# Designing a minibinder against dephospho-CoA kinase

The target is dephospho-CoA kinase from the Patescibacteria group.

Target sequence: MPTLILGLVGEKAGGKGTIAKHLIEKHGARCYSFGGILKDVLTRLHIPLTRENYIKISVNLRAAFGEPLFARVMAEDVAKDTSPLVVVDGIRRVADIEELRKISGFHLLYVTADAKLRWERSVKRAEKVGEADMTFEQFMTEEQAPTETSIAEVAREAEITVDNNGTFEELHAQVEKAVAAFGYAGPSLKDR

Starting binder: QSDFEKELAKAKALAEEMAAEYVAFLKAQGAELTDEEFQEAYRKHYKDTVEAWFEFGEEFEDDD

Predicted starting complex, target first:
């Protein structure tokens, strides 16, 4: 049973990956994702790992076995983990956390940055390839996509918000403060 | 046109295919649904497919 199961929610280019990497490197965190569940299913079935096949498994299994299917799988998997710190990524809708929040060690963290800054980071990442012609208005239009709308709904459930408007060091300091506030003081790799 | 509009068109095309296939599957299995219930199954499958398209977009676009 983990001491802390940390759910991450946030907009595109907001910093969730940076936080997960930090927690893995500093605390040896184990990372789970909803996409990882789908990858496991496709791999076991020997079906190619394509976007279309991820979609087919996700949509059709929920239609057959119920909307909360993958939320239950995630909650059972993380509850059995022996790592003191677990990170859950890929949270996009309230249903994703309904089973997780029944676990006393579960806490939700909203990771965000100003939309203009997220746009600038997205453009810089893609500037060599087609994505470099995206205007801020186009970026904001994409945030009206269904997955971004549900992210805002989930973000309202978050217990702590961290912002990624500054340096990595500033973000990491906020994250360390948040995990401590959630009761994680577990074994540092540096003091044993 | 724009990269977003191209992506949305692809999402809608897949969603039409998947929703139609799902309703056809339900009918082939003898599901006892009203016309309204079949239409709701179609709409839900369509909506879920569009959402999933964008959910998995970054994983498969940022591959170089």
């Amino acid at each position: 049973m983990p001491t802390l199961i940390l759910g991450l929610v946030g907009e595109k280019a907001g910093g969730k990956g940076t936080i997960a990497k930090h927690l893995i490197e500093k605390h040896g965190a184990r990372c789970y994702s909803f996409g990882g569940i789908l990858k496991d299913v496709l791999t076991r079935l020997h079906i190619p790992l394509t976007r279309e096949n991820y979609i087919k498994i996700s949509v059709n299994l929920r239609a057959a076995f119920g909307e909360p299917l993958f939320a239950r799988v995630m909650a059972e998997d993380v509850a059995k983990d022996t790592s003191p710190l677990v990170v859950v990524d890929g949270i996009r809708r309230v249903a994703d956390i309904e089973e997780l929040r029944k676990i006393s060690g579960f806490h939700l963290l909203y990771v965000t940055a100003d939309a203009k800054l997220r746009w600038e980071r997205s453009v810089k990442r893609a500037e060599k390839v087609g994505e470099a012609d995206m205007t801020f208005e186009q970026f904001m239009t994409e945030e009206q996509a269904p997955t971004e709308t549900s992210i805002a709904e989930v973000a309202r459930e978050a217990e702590i918000t961290v912002d990624n408007n500054g340096t990595f060091e500033e973000l990491h300091a906020q994250v360390e403060k948040a995990v401590a506030a959630f009761g994680y003081a577990g074994p540092s790799l540096k003091d044993r | 046109q724009s990269d977003f509009e191209k992506e949305l068109a692809k999402a809608k095309a897949l969603a039409e295919e998947m929703a139609a296939e799902y309703v056809a599957f339900l009918k082939a299995q003898g599901a006892e649904l009203t016309d309204e219930e079949f239409q709701e199954a179609y709409r839900k499958h369509y909506k879920d497919t569009v959402e999933a398209w964008f959910e998995f977009g970054e994983e498969f676009e940022d591959d170089d």

All structures and binding effects here are computed predictions, and none has been measured.

## The ends of the binder and the helical face

The first trial puts arginine in place of the binder's Asp3, which lies on helix 1 near the target's like-charged Asp133, and proline in place of Glu61, a tail residue paired with the target's Arg51. What is the predicted consequence for binding?

Improvement. Arg3 forms a salt bridge with the target's Glu142, while Pro61 makes no lasting contact. Trading repulsion for attraction is the likely reason, though neither swap is tested alone. Both carry forward into the parent, the best design so far.

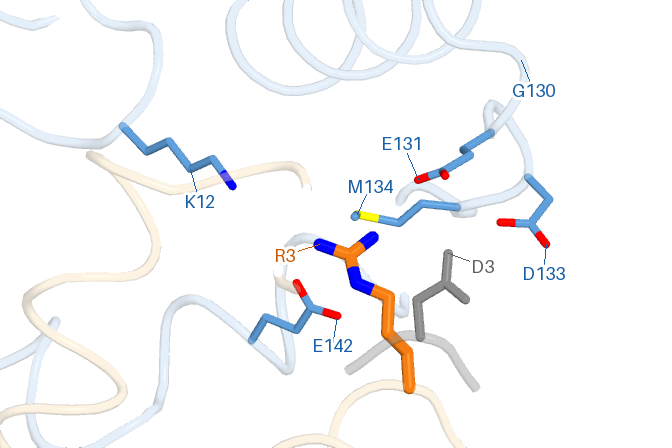
Arginine in place of Asp3 near the target's Asp133 and Glu142, with the old side chain gray, the new one orange and target residues blue. Each close-up shows one of several predicted models, with close polar atoms joined by dashes; only those that persist from model to model count as bonds in the text.

Is the binder improved by glutamine in place of Glu7, alanine in place of Asp48, aspartate in place of Glu51 and asparagine in place of Asp64? Glu7 pairs with the target's Arg51, Asp48 lies against its Val59 near Glu67, Glu51 grazes its Thr147, and Asp64 is free.

It appears not; predicted binding is about the same, and the parent stays. Ala48 sheds a repulsion, Asp51 meets Thr147, and Asn64 hydrogen-bonds to the target's Arg51 and Glu131. These gains may offset salt bridges lost at binder positions 7 and 44.

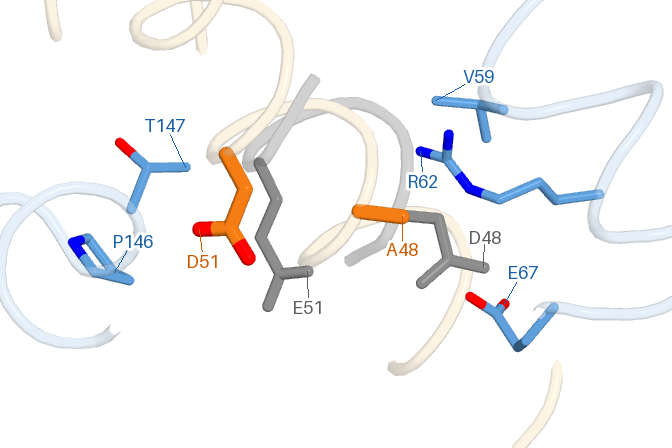
Alanine in place of Asp48 and aspartate in place of Glu51, with the target's Val59, Glu67 and Thr147.

How would binding shift with phenylalanine in place of Leu14 and glutamate in place of His45? Leu14, on helix 1, touches the target's Glu52 and Ile55. His45, on helix 2, rests against its Val59 and hydrogen-bonds to its Asn60.

It is predicted to weaken greatly. Phe14 adds contact with the target's Lys56, but the binder's Met18 leaves Ile55, and Glu45 loses Asn60. The missing hydrogen bond or the bulkier ring could be responsible.

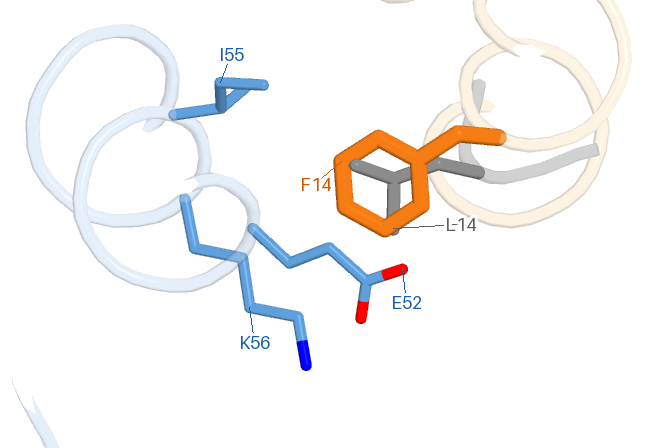
Phenylalanine in place of Leu14, with the target's Glu52, Ile55 and Lys56.

## Helix 2 and the target's Arg92, Arg93 and Asn60

Would you keep or drop a variant with glutamate in place of Arg3 and leucine in place of each of His45, Glu55 and Glu58? Arg3 pairs with the target's Glu142 and His45 bonds to its Asn60, while Glu55 and Glu58 pair with its Arg93 and Arg92, respectively.

Drop it; predicted binding suffers badly. All those polar links disappear and the binder shifts on the target. Leu55 still touches Arg92, but a hydrocarbon side chain cannot balance an arginine's charge, which probably contributes.

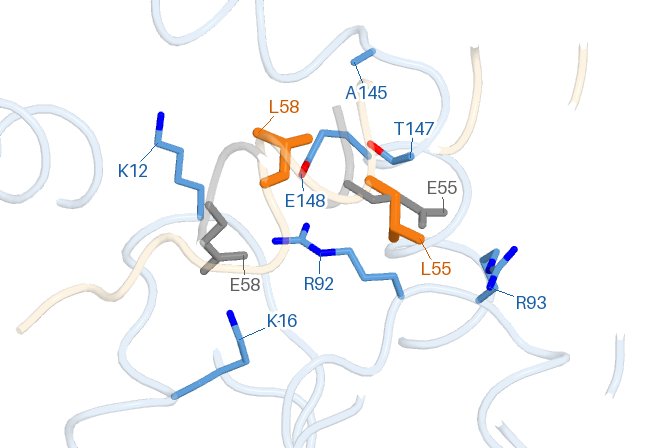
Leucines in place of Glu55 and Glu58, with the target's Lys12, Arg92, Arg93 and Thr147.

The next trial puts aspartate in place of Glu58, the partner of the target's Arg92, and asparagine in place of the free Asp64. How does it compare with the parent?

It probably matches the parent, which is retained. The shorter Asp58 loses the salt bridge and only brushes the target's Lys12, and this time Asn64 finds no partner. The bridge from position 58 therefore seems dispensable.

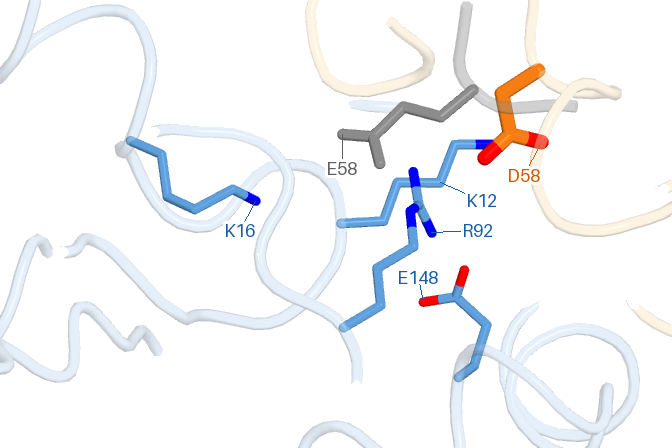
Aspartate in place of Glu58, with the target's Lys12 and Arg92.

Now take asparagine in place of Leu14, aspartate in place of Gly57, and tryptophan in place of both His45 and Asp64. Leu14 touches the target's Glu52 and Ile55, His45 bonds to its Asn60, Gly57 skims its Arg51, and Asp64 is free. What word describes the predicted effect?

Decline, and a steep one. Asn14 hardly reaches the target, and Trp45 extends to the target's Ala63 but lacks the hydrogen bond. Asp57 pairs with Arg51 while approaching the target's acidic Glu148, and Trp64 stays free. The binder's Met18 and Tyr22 also lose contacts, suggesting a loosened helix 1.

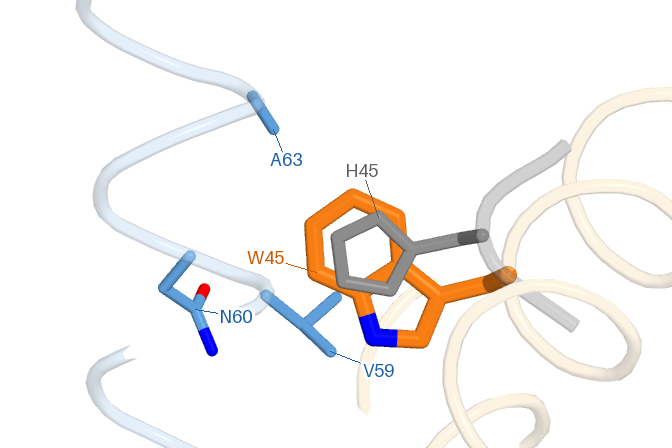
Tryptophan in place of His45, with the target's Val59, Asn60 and Ala63.

Does the binder gain from asparagine in place of His45, arginine in place of Glu51, threonine in place of Phe60 and glutamate in place of Asp63? His45 meets the target's Val59 and Asn60, and Glu51 grazes its Thr147. In the tail, Phe60 nestles among the target's Leu49, Thr50, Arg51 and Tyr54, and Asp63 touches that same arginine.

It appears not; predicted binding is far worse. Asn45 makes only faint contact, Thr60 and Glu63 disengage, and the binder's new Arg51 faces the target's positive Arg93. Lost packing and added repulsion plausibly combine.

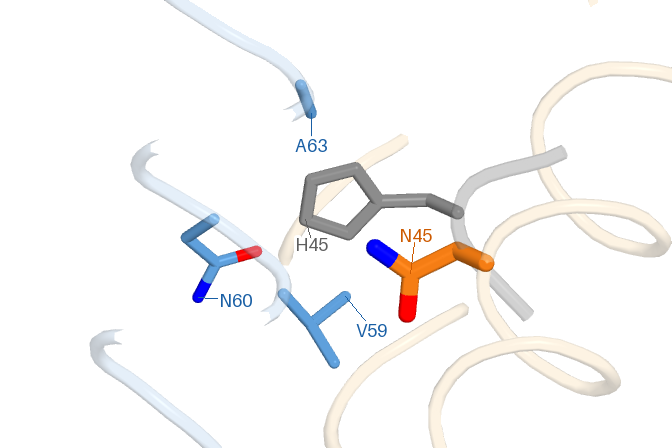
Asparagine in place of His45, with the target's Val59, Asn60 and Ala63.

## The patch around the target's Ile55 and Tyr54

What would happen to binding with isoleucine in place of Ala52, which touches the target's Ile55, and threonine in place of Phe60, which lies against its Leu49, Tyr54 and their neighbors?

It would likely weaken. Ile52 reaches further, to the target's Val59 and Arg62, but Thr60 again loses hold and the binder moves. Losing the aromatic ring is a plausible cause, although crowding by isoleucine cannot be excluded.

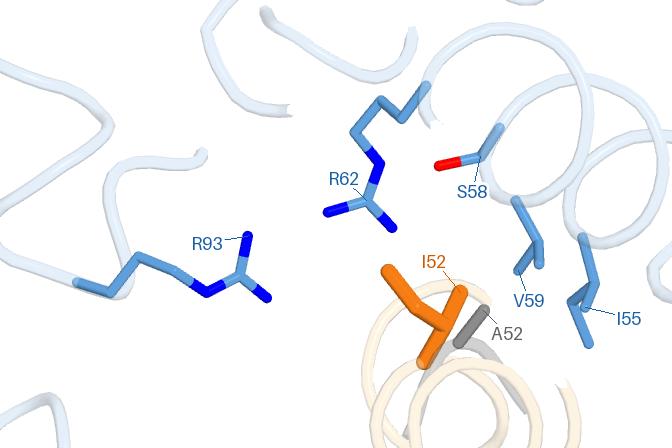
Isoleucine in place of Ala52, with the target's Ile55, Val59 and Arg62.

Consider proline in place of Phe4, valine in place of Leu14, arginine in place of Ala52 and lysine in place of Glu58. Phe4 has no steady partner in this parent, Leu14 and Ala52 both touch the target's Ile55, and Glu58 pairs with its Arg92. Keep or drop?

Drop it; binding is expected to suffer. Val14 loses Ile55, while Pro4 and Lys58 make no lasting contact. Arg52 adds contact with the target's Val59 but brings positive charge near its Arg62 and Arg93. That repulsion and the thinner packing may both matter.

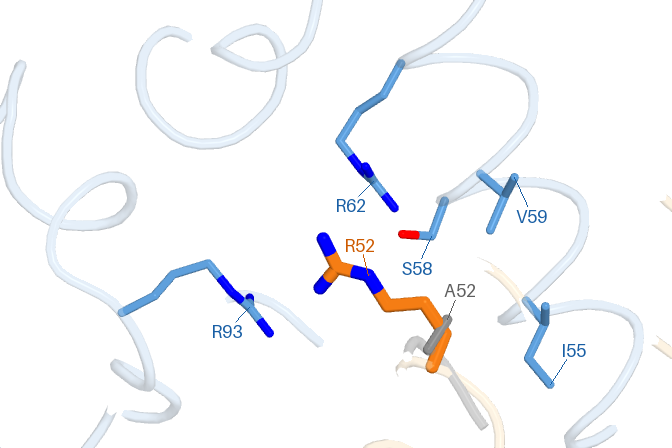
Arginine in place of Ala52, with the target's Ile55, Val59, Arg62 and Arg93.

How do you rate leucine in place of Phe4, tryptophan in place of Tyr22, threonine in place of Glu51 and asparagine in place of Ala52? Phe4 is unengaged, and the others touch the target's Ala63, Thr147 (lightly) and Ile55, respectively.

The variant probably matches the parent, which stands. Leu4 and Thr51 only skim the surface, Trp22 adds the target's Ala64, and Asn52 reaches its Val59 and hydrogen-bonds to its Ser58. Position 52 apparently has room for a modest neutral side chain, but the extra contacts bring no net gain.

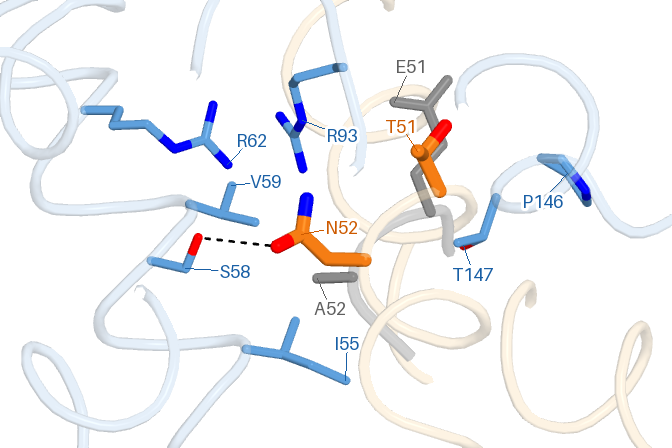
Asparagine in place of Ala52 and threonine in place of Glu51, with the target's Ile55, Ser58, Val59 and Thr147.

This trial has serine in place of Arg3, arginine in place of Lys44, leucine in place of Phe56 and proline in place of Glu59. Arg3 and Lys44 pair with the target's Glu142 and Glu67. Phe56 sits among its Leu38, Tyr54, Ile55 and Ser58, and Glu59 brushes its Tyr54. What is the modelled effect?

Decline. Both salt bridges go, and Leu56 no longer reaches Ser58. Pro59 touches the target's Arg51, but the binder's Phe60 loses part of its seat, perhaps because proline distorts the end of helix 2.

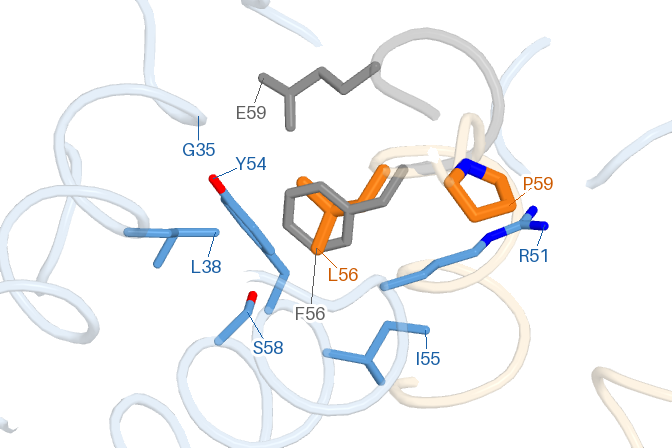
Leucine in place of Phe56 and proline in place of Glu59, with the target's Leu38, Arg51, Tyr54 and Ser58.

## The rim and the aromatic side chains

Is the binder improved by tyrosine in place of Phe4, glutamine in place of Glu7, glycine in place of Ala19 and leucine in place of Glu59? Phe4 and Ala19 have no steady partners, Glu7 pairs with the target's Arg51, and Glu59 grazes its Tyr54.

It appears so; predicted binding strengthens, and this becomes the parent with all four swaps. Tyr4 settles against the target's Glu142 and Ala145, and Leu59 against Tyr54. Gln7 gives up the salt bridge, and Gly19 stays clear of the target. Added packing at the rim probably explains the gain, though no swap is isolated.

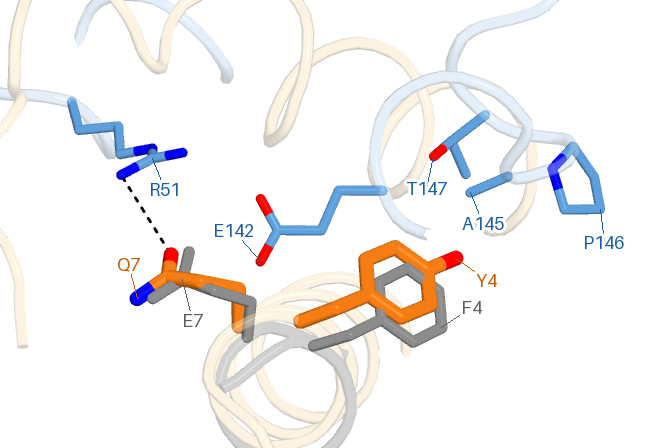
Tyrosine in place of Phe4 and glutamine in place of Glu7, with the target's Arg51, Glu142 and Ala145.

How would binding respond to glutamate in place of Arg3, lysine in place of Glu55, arginine in place of Gly57 and glutamine in place of Glu58? Arg3 and Glu55 pair with the target's Glu142 and Arg93, while Gly57 and Glu58 now just brush its Arg51 and Lys12.

It would likely weaken a great deal. Arg57 takes over the bridge to Glu142 from position 3, and Gln58 changes little, but Lys55 puts positive charge beside Arg93. Turning that attraction into repulsion is a likely contributor.

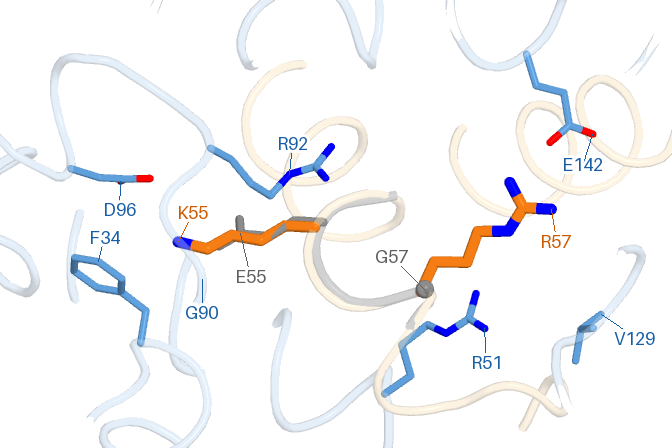
Lysine in place of Glu55 and arginine in place of Gly57, with the target's Arg51, Arg92 and Glu142.

Would you keep isoleucine in place of Tyr4, tyrosine in place of Met18, glutamate in place of Trp53 and glutamine in place of Glu58? Tyr4 touches the target's Glu142 and Ala145, Met18 its Lys56 and Val59, Trp53 its Arg51 and Ile55, and Glu58 faintly its Lys12.

Drop them; predicted binding falls sharply. Tyr18 hydrogen-bonds to the target's Glu52 and Glu53 pairs with its Arg51, while Ile4 slips off Ala145 and Gln58 changes little. The binder's Leu14 and Leu59 lose their contacts, so the new polar links seem a poor exchange for hydrophobic packing.

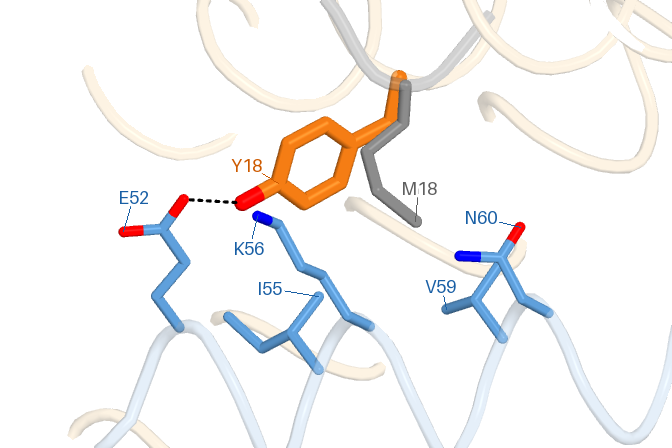
Tyrosine in place of Met18, with the target's Glu52, Ile55, Lys56 and Val59.

Weigh lysine in place of Glu51, arginine in place of Gly57, and tyrosine in place of both Phe56 and Phe60. Glu51 and Gly57 lightly touch the target's Arg93 and Arg51, and the phenylalanines flank its Tyr54. How does this compare with the parent?

It is predicted to fall far short. Tyr56 hydrogen-bonds to the target's Ser58 but leaves its Tyr54 and Ile55, and Tyr60 leaves its Leu49. Lys51 nears the positive Arg93, and Arg57 pairs with the target's Glu148 but approaches its Lys12. Both the hydroxyls and the charges may be costly.

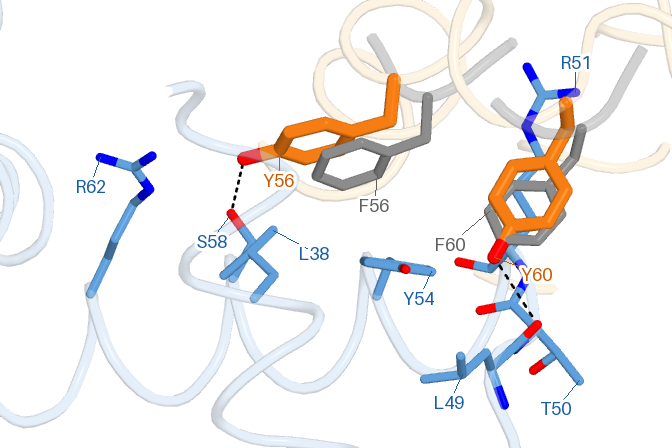
Tyrosines in place of Phe56 and Phe60, with the target's Leu38, Leu49, Tyr54 and Ser58.

## What the target wants

The best design carries Arg3, Tyr4, Gln7, Gly19, Leu59 and Pro61. Its modelled interface is confident, and it is predicted to bind better than the starting binder.

Final binder: QSRYEKQLAKAKALAEEMGAEYVAFLKAQGAELTDEEFQEAYRKHYKDTVEAWFEFGELFPDDD

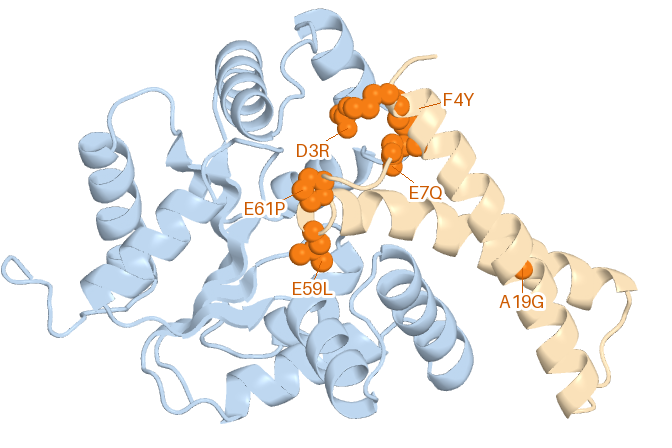
The final complex, with the target pale blue, the binder pale orange and side chains that differ from the start as orange spheres.

Because the swaps came in groups, lessons about single positions are inferences. The predictions favor hydrophobic cover from the binder's Leu14, Met18, Trp53, Phe56 and Phe60 over the target surface around Leu38, Leu49, Tyr54, Ile55 and Val59, extended at the rim by the binder's Tyr4 and Leu59. They also favor a few polar partners: Arg3 for the target's Glu142, His45 for its Asn60 and Glu55 for its Arg93. Every variant that replaces His45 or Glu55 is predicted to bind much worse.

The salt bridges from binder positions 7 and 58 look optional, and position 52 accepts a small neutral residue. The predictions argue against positive charge at binder positions 51, 52 and 55, near the target's Arg93, and against giving up hydrophobic packing for a new hydrogen bond or salt bridge.